Q: One phenylalanine is the only aromatic residue in a site rich in acids and leucines. Whose surface is this, and what faces it?

A: It belongs to a TraR/DksA family transcriptional regulator from Alphaproteobacteria, possibly just one domain of it, and facing it is a two-helix minibinder of 77 residues. Every structure and every effect on binding described here comes from computation, not experiment.

Q: I have both sequences.

Target: MLDTGKLRQKFEARIAKLLESAKEIDAELREKPSPDFEENATEMEDDEVLEGLGNVALEEIGKLRIAIQRIDNGIYETCVECSEPISEARLAAVPHATKCMDCVKD

Starting binder: SRRAELKREIRRVRREMRALRRSFFSSVVRIIDEGERTGDLSAMIDRLMALNRAYKEEMRALRAELRALRREYAALQ

What does S26P do in the binder's first helix?

A: Ser26 hydrogen-bonds through its backbone to target Asp26. With proline, the modelled interaction gets weaker. The new residue only grazes Asp26, and having no amide hydrogen, it probably disturbs the helix too. The starting binder remains the working design.

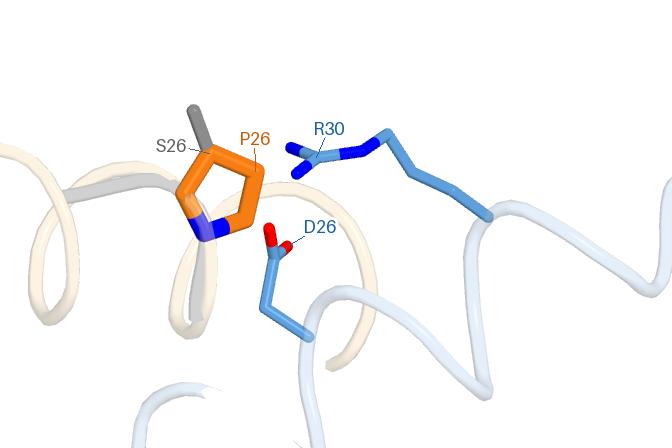
S26P near target Asp26 and Arg30, with the old side chain gray, the new one orange and target residues blue. Only one of the repeated predictions is pictured each time, with dashes for its possible hydrogen bonds; the text follows the consensus of the predictions, so the two can differ.

Q: What about R11G+R21Q, in the same helix?

A: Arg11 forms a salt bridge with target Glu39, and Arg21 with target Asp47 and Glu51. The modelled interaction gets much weaker. Gly11 just brushes target Phe37, while Gln21 rests against target Leu29 and Leu50. Losing positive charge opposite an acidic surface is a likely cause, though either change could be responsible.

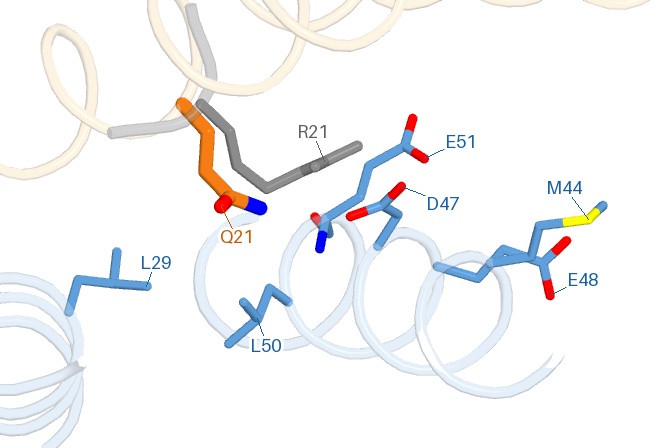
R21Q among target Leu29, Met44, Asp47, Glu48, Leu50 and Glu51.

Q: And R21F+S42K?

A: Besides Arg21, this replaces Ser42, which hydrogen-bonds from the second helix to target Arg65. The modelled interaction weakens sharply, and the binder cannot be placed reliably. Phenylalanine cannot pair with acids, and lysine may repel Arg65, but the two effects cannot be separated.

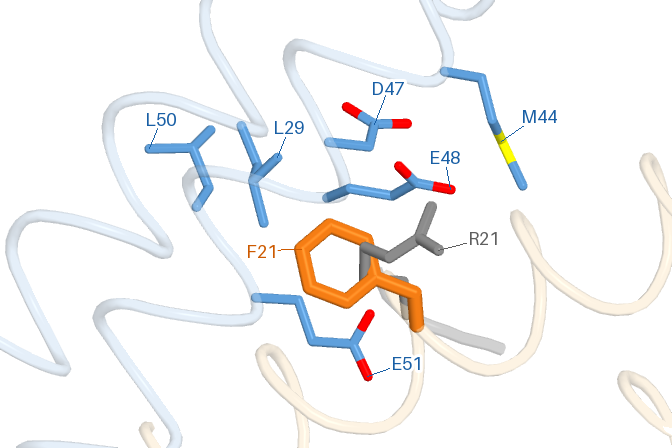
R21F with target Leu29, Met44, Asp47, Glu48, Leu50 and Glu51.

Q: How does Y55H fare?

A: Tyr55, in the second helix, leans on target Glu51 and hydrogen-bonds to it. Here the modelled interaction gets stronger. His55 keeps the hydrogen bond, and binder Met59 now reaches Glu51 as well, so the smaller ring may fit this crowded spot more easily. This becomes the working design.

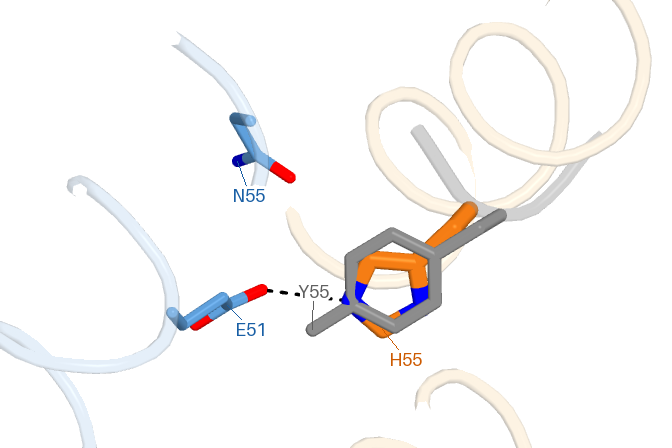
Y55H beside target Glu51 and Asn55.

Q: What happens with R18L+I32L?

A: In the first helix, Arg18 pairs with target Glu43 and Asp47, and Ile32 lies against target Leu19 and Lys23. The modelled interaction becomes far weaker, leaving no trustworthy arrangement of the complex. The lost charge pairs seem the likelier cause, but the reshaped side chain at 32 may contribute.

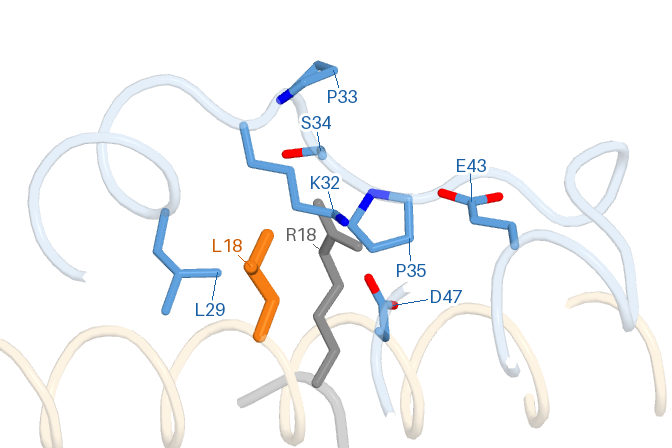
R18L near target Leu29, the Lys32 to Pro35 loop, Glu43 and Asp47.

Q: Does R63K matter?

A: Arg63, in the second helix, bridges to target Glu48 and Glu51. The modelled interaction is essentially unchanged. Lysine holds only Glu48, which suggests that a positive charge here is enough. The working design keeps arginine.

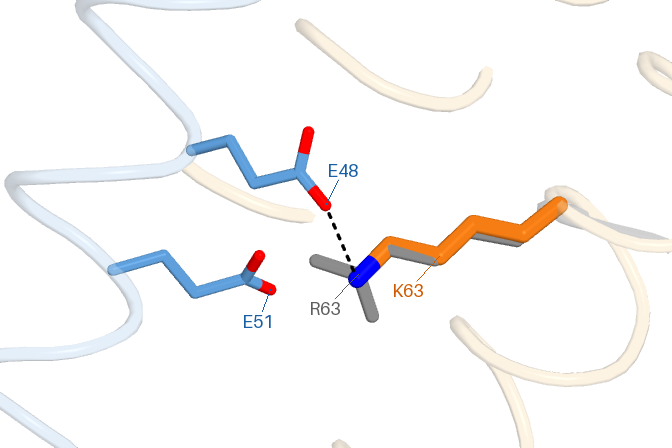
R63K facing target Glu48 and Glu51.

Q: What comes of V29H+D46M?

A: Val29, in the first helix, sits against target Lys23 and Asp26, and Asp46, in the second, pairs with target Arg65. The result is a much weaker modelled interaction, with no dependable placement. Histidine may crowd a snug spot and methionine gives up the salt bridge, so either could explain it.

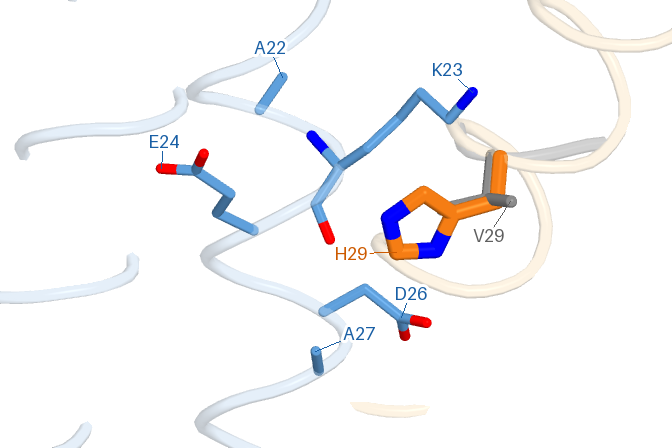
V29H, with the variant overlaid on the earlier pose, near target Ala22, Lys23, Glu24, Asp26 and Ala27.

Q: And R14K+L48H, one in each helix?

A: Arg14 pairs with target Glu39 and touches target Met44, while Leu48 lightly meets target Leu19 and Leu58. The modelled interaction weakens greatly. The binder sits differently, Lys14 has no lasting partner, and His48 only skims Leu58. Shorter reach at 14 and a polar ring among leucines are both plausible costs.

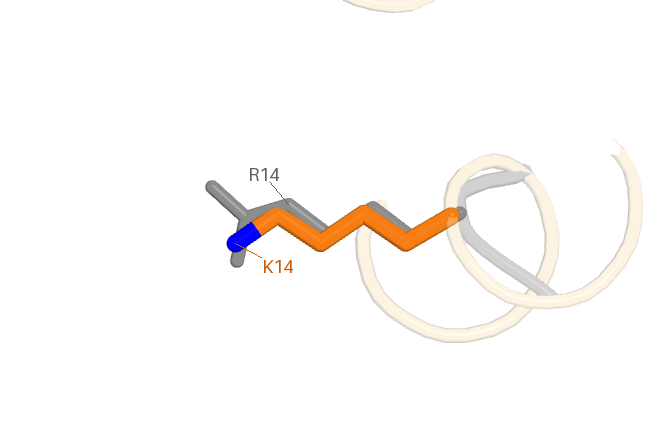
R14K, with the old binder overlaid on the new pose and no target residue near enough to draw.

Q: What does M49N do?

A: Met49, in the second helix, covers target Leu58 and Gly62. The modelled interaction gets far weaker. Asn49 hardly reaches Leu58, although binder Lys7, Arg11 and Arg14 gain contacts around target Pro35 and Phe37. Lost hydrophobic cover may contribute, but the contacts alone do not settle the cause.

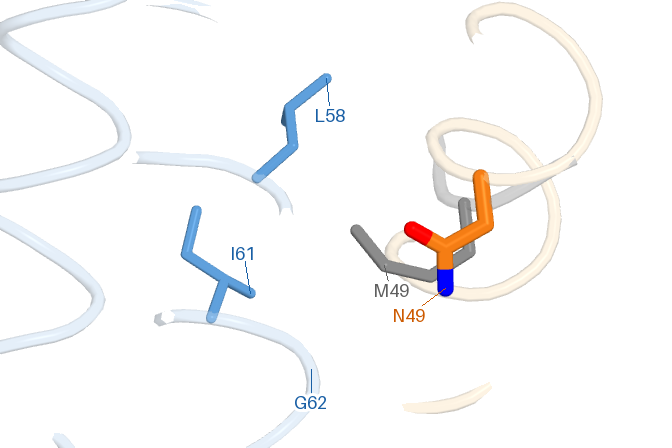
M49N over target Leu58, Ile61 and Gly62.

Q: How about M59R+R63Y, further along that helix?

A: Met59 touches target Glu51, and Arg63 pairs with both that residue and target Glu48. A weaker modelled interaction results. Arg59 takes over the salt bridge to Glu51, while Tyr63 offers Glu48 only a hydrogen bond. The charge may be better placed at 63, though neither change is seen alone.

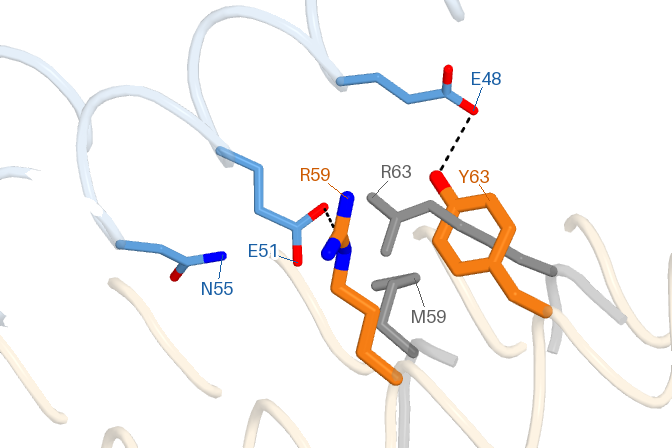
M59R+R63Y opposite target Glu48, Glu51 and Asn55.

Q: And K56Q?

A: Lys56, also in the second helix, forms a salt bridge with target Glu59. The modelled interaction stays about level. Gln56 hydrogen-bonds to target Asn55 instead, as does binder Asn52, which perhaps offsets the loss. Lysine stays.

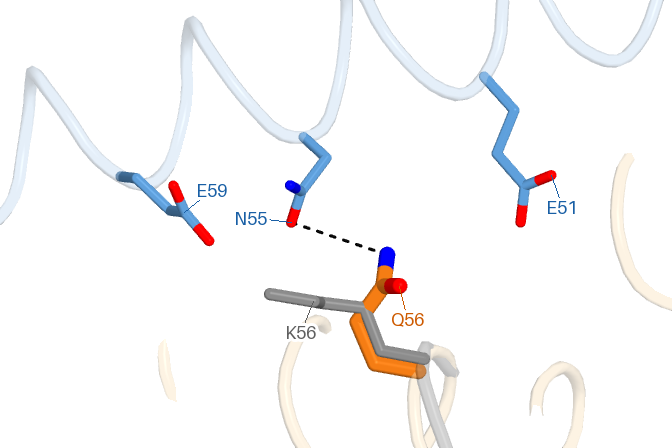
K56Q near target Glu51, Asn55 and Glu59.

Q: What about L41R?

A: Leu41, early in the second helix, makes no consistent contact with the target. The modelled interaction hardly changes. Arg41 reaches target Glu12, but an exposed salt bridge at the rim probably earns little in competition with water. The change is not kept.

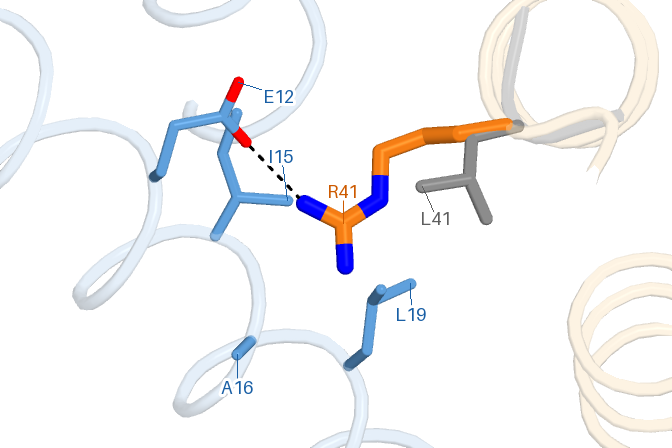
L41R near target Glu12, Ile15, Ala16 and Leu19.

Q: What does S42N+M49N give?

A: Ser42 has a backbone hydrogen bond with target Arg65, and Met49 covers target Leu58 and Gly62. The modelled interaction gets stronger, and both changes enter the working design. Asn42 keeps the backbone bond, while Asn49 only brushes those three target residues. At the far end, binder Lys7 meets target Phe37, and Arg11 bonds to the backbone of target Ser34 and Pro35. Similar contacts appear with M49N alone, so they do not explain the reversal. Asn42 evidently matters in this pairing, but its effect alone is unknown.

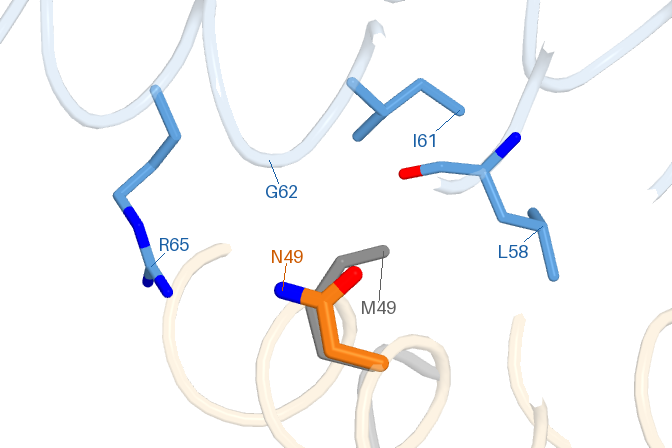
M49N, within the double variant, with target Leu58, Ile61, Gly62 and Arg65.

Q: How does N52Y fare?

A: Asn52, in the second helix, hydrogen-bonds to the backbone of target Asn55 and nestles between it and target Leu58. The modelled interaction is much weaker. Tyr52 bonds to target Glu59 instead, and binder Lys56 loses its salt bridge there. The ring seems too large for this close approach.

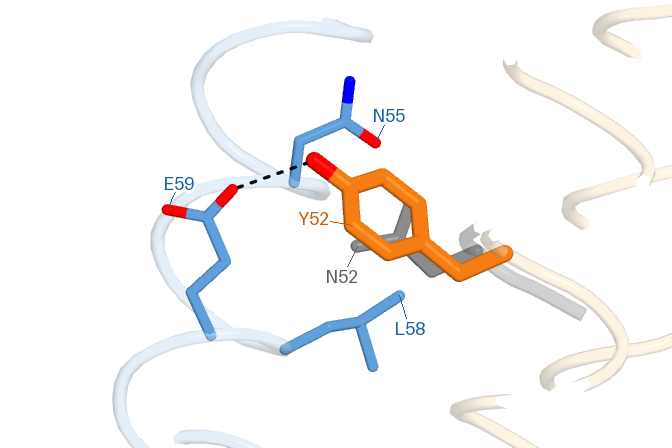
N52Y with target Asn55, Leu58 and Glu59.

Q: And K7D, early in the first helix?

A: Lys7 lies against target Phe37. With aspartate, the modelled interaction weakens. Asp7 finds no regular partner, binder Ile10 leaves Phe37, and Arg11 releases the target loop. A short acid probably suits neither the ring nor its acidic surroundings.

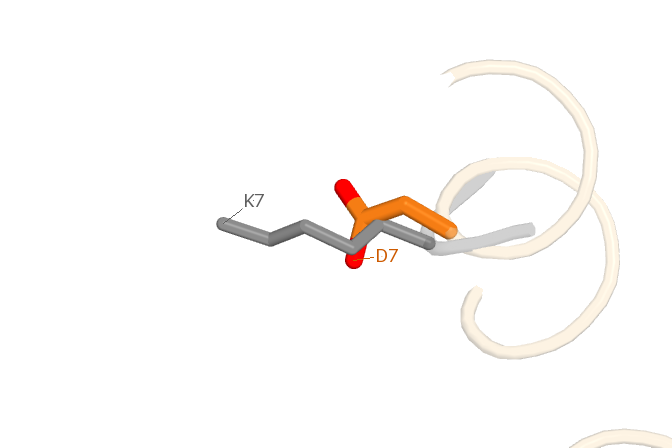
K7D, with the old binder overlaid on the new pose and no target residue within drawing range.

Q: What does R14K do by itself?

A: Arg14 now hydrogen-bonds to target Asn40 and the backbone of target Phe37, and also touches target Ala41 and Met44. The modelled interaction gets weaker. Lys14 rests against target Glu39 and Met44 without those bonds, and binder Lys7 and Ile10 lose Phe37. Arginine's broad, branched tip apparently provides something charge alone cannot.

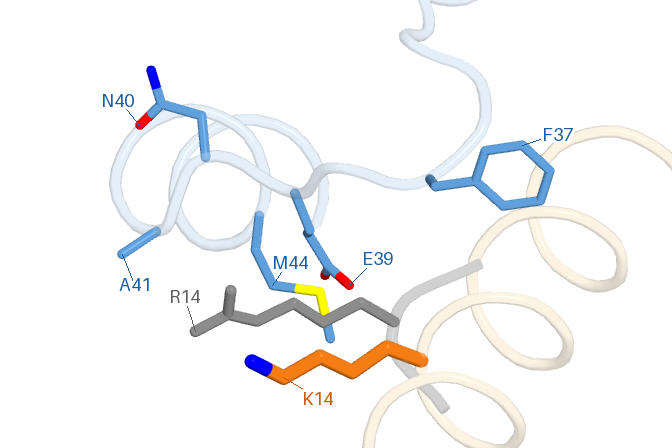
R14K among target Phe37, Glu39, Asn40, Ala41 and Met44.

Q: What about S26Y?

A: In the working design, Ser26 only grazes target Asp26. The modelled interaction comes out weaker. Tyr26 makes glancing contact with target Asp26 and Arg30, while binder Lys7 and Ile10 lose target Phe37. The local contacts do not explain that distant loss.

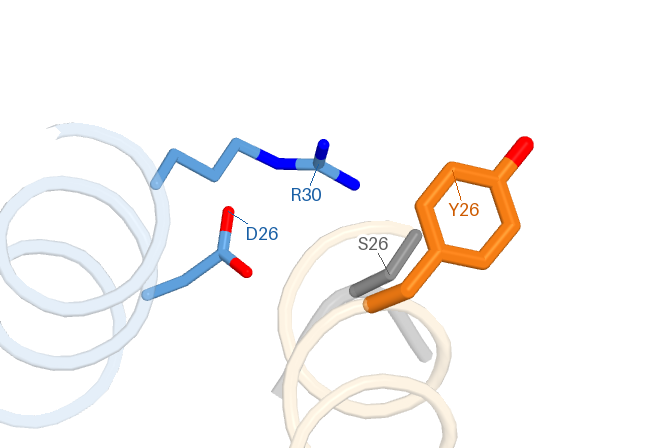
S26Y beside target Asp26 and Arg30.

Q: And R21Y?

A: Arg21 lies along target Asp47, Glu48 and Glu51, forming a salt bridge with Glu51. The modelled interaction weakens markedly. The binder moves, with Tyr21 bonding to the backbone of target Ala22 and settling among target Ile25, Asp26, Glu51, Gly54 and Leu58. Arg11 and Arg14 lose bonds to the target. Arg21 probably helps fix the binder's alignment over the acidic patch.

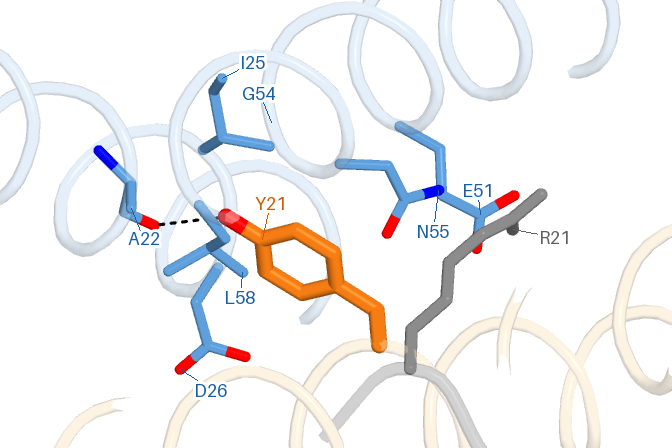
R21Y, with the old binder overlaid on the new pose, among target Ala22, Ile25, Asp26, Glu51, Gly54, Asn55 and Leu58.

Q: What does F24T do?

A: Phe24, in the first helix, presses against target Leu58. The modelled interaction gets far weaker, and no convincing complex emerges. Threonine is probably too small and polar to cover the leucine, and it favors helices less.

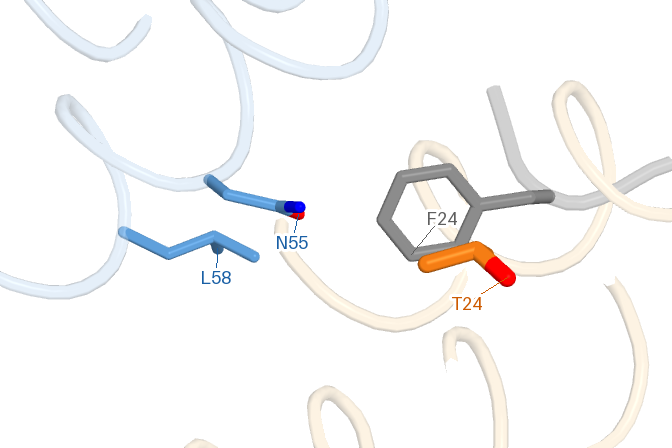
F24T near target Asn55 and Leu58.

Q: Which design comes out best overall?

A: The one carrying S42N+M49N+Y55H. Its modelled interaction is stronger than the starting binder's, and its interface is confidently predicted, though real binding remains unknown.

Final binder: SRRAELKREIRRVRREMRALRRSFFSSVVRIIDEGERTGDLNAMIDRLNALNRAHKEEMRALRAELRALRREYAALQ

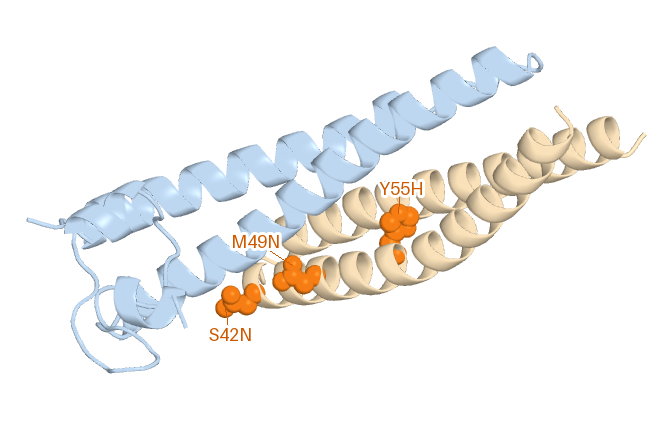
The final complex, with the target pale blue, the binder pale orange and side chains that differ from the start as orange spheres.

Q: So what does this target want from a binder?

A: The predictions favor positive charge along its acidic face: binder Arg21 at target Glu51, probably Arg18 at target Asp47, and arginine or lysine at binder position 63. Around target Phe37 and its neighboring loop, they favor binder Lys7 and Arg14, with Ile10 and Arg11 alongside.

They also favor a large hydrophobic side chain, binder Phe24, against target Leu58. Binder Phe25, Val29, Ile32 and Ile45 extend that packing, and binder Asp33, Glu36 and Asp46 meet target Lys23 and Arg65, though none of these is changed alone. The second helix does best with compact polar residues, Asn52 and His55, and with Asn49 only when Asn42 accompanies it. Binder positions 41 and 56 appear more forgiving.

The predictions argue against replacing Arg21 with a neutral residue, shortening Arg14 to lysine, shrinking Phe24 to threonine, or putting an acid at 7, proline at 26, or tyrosine at 26 or 52.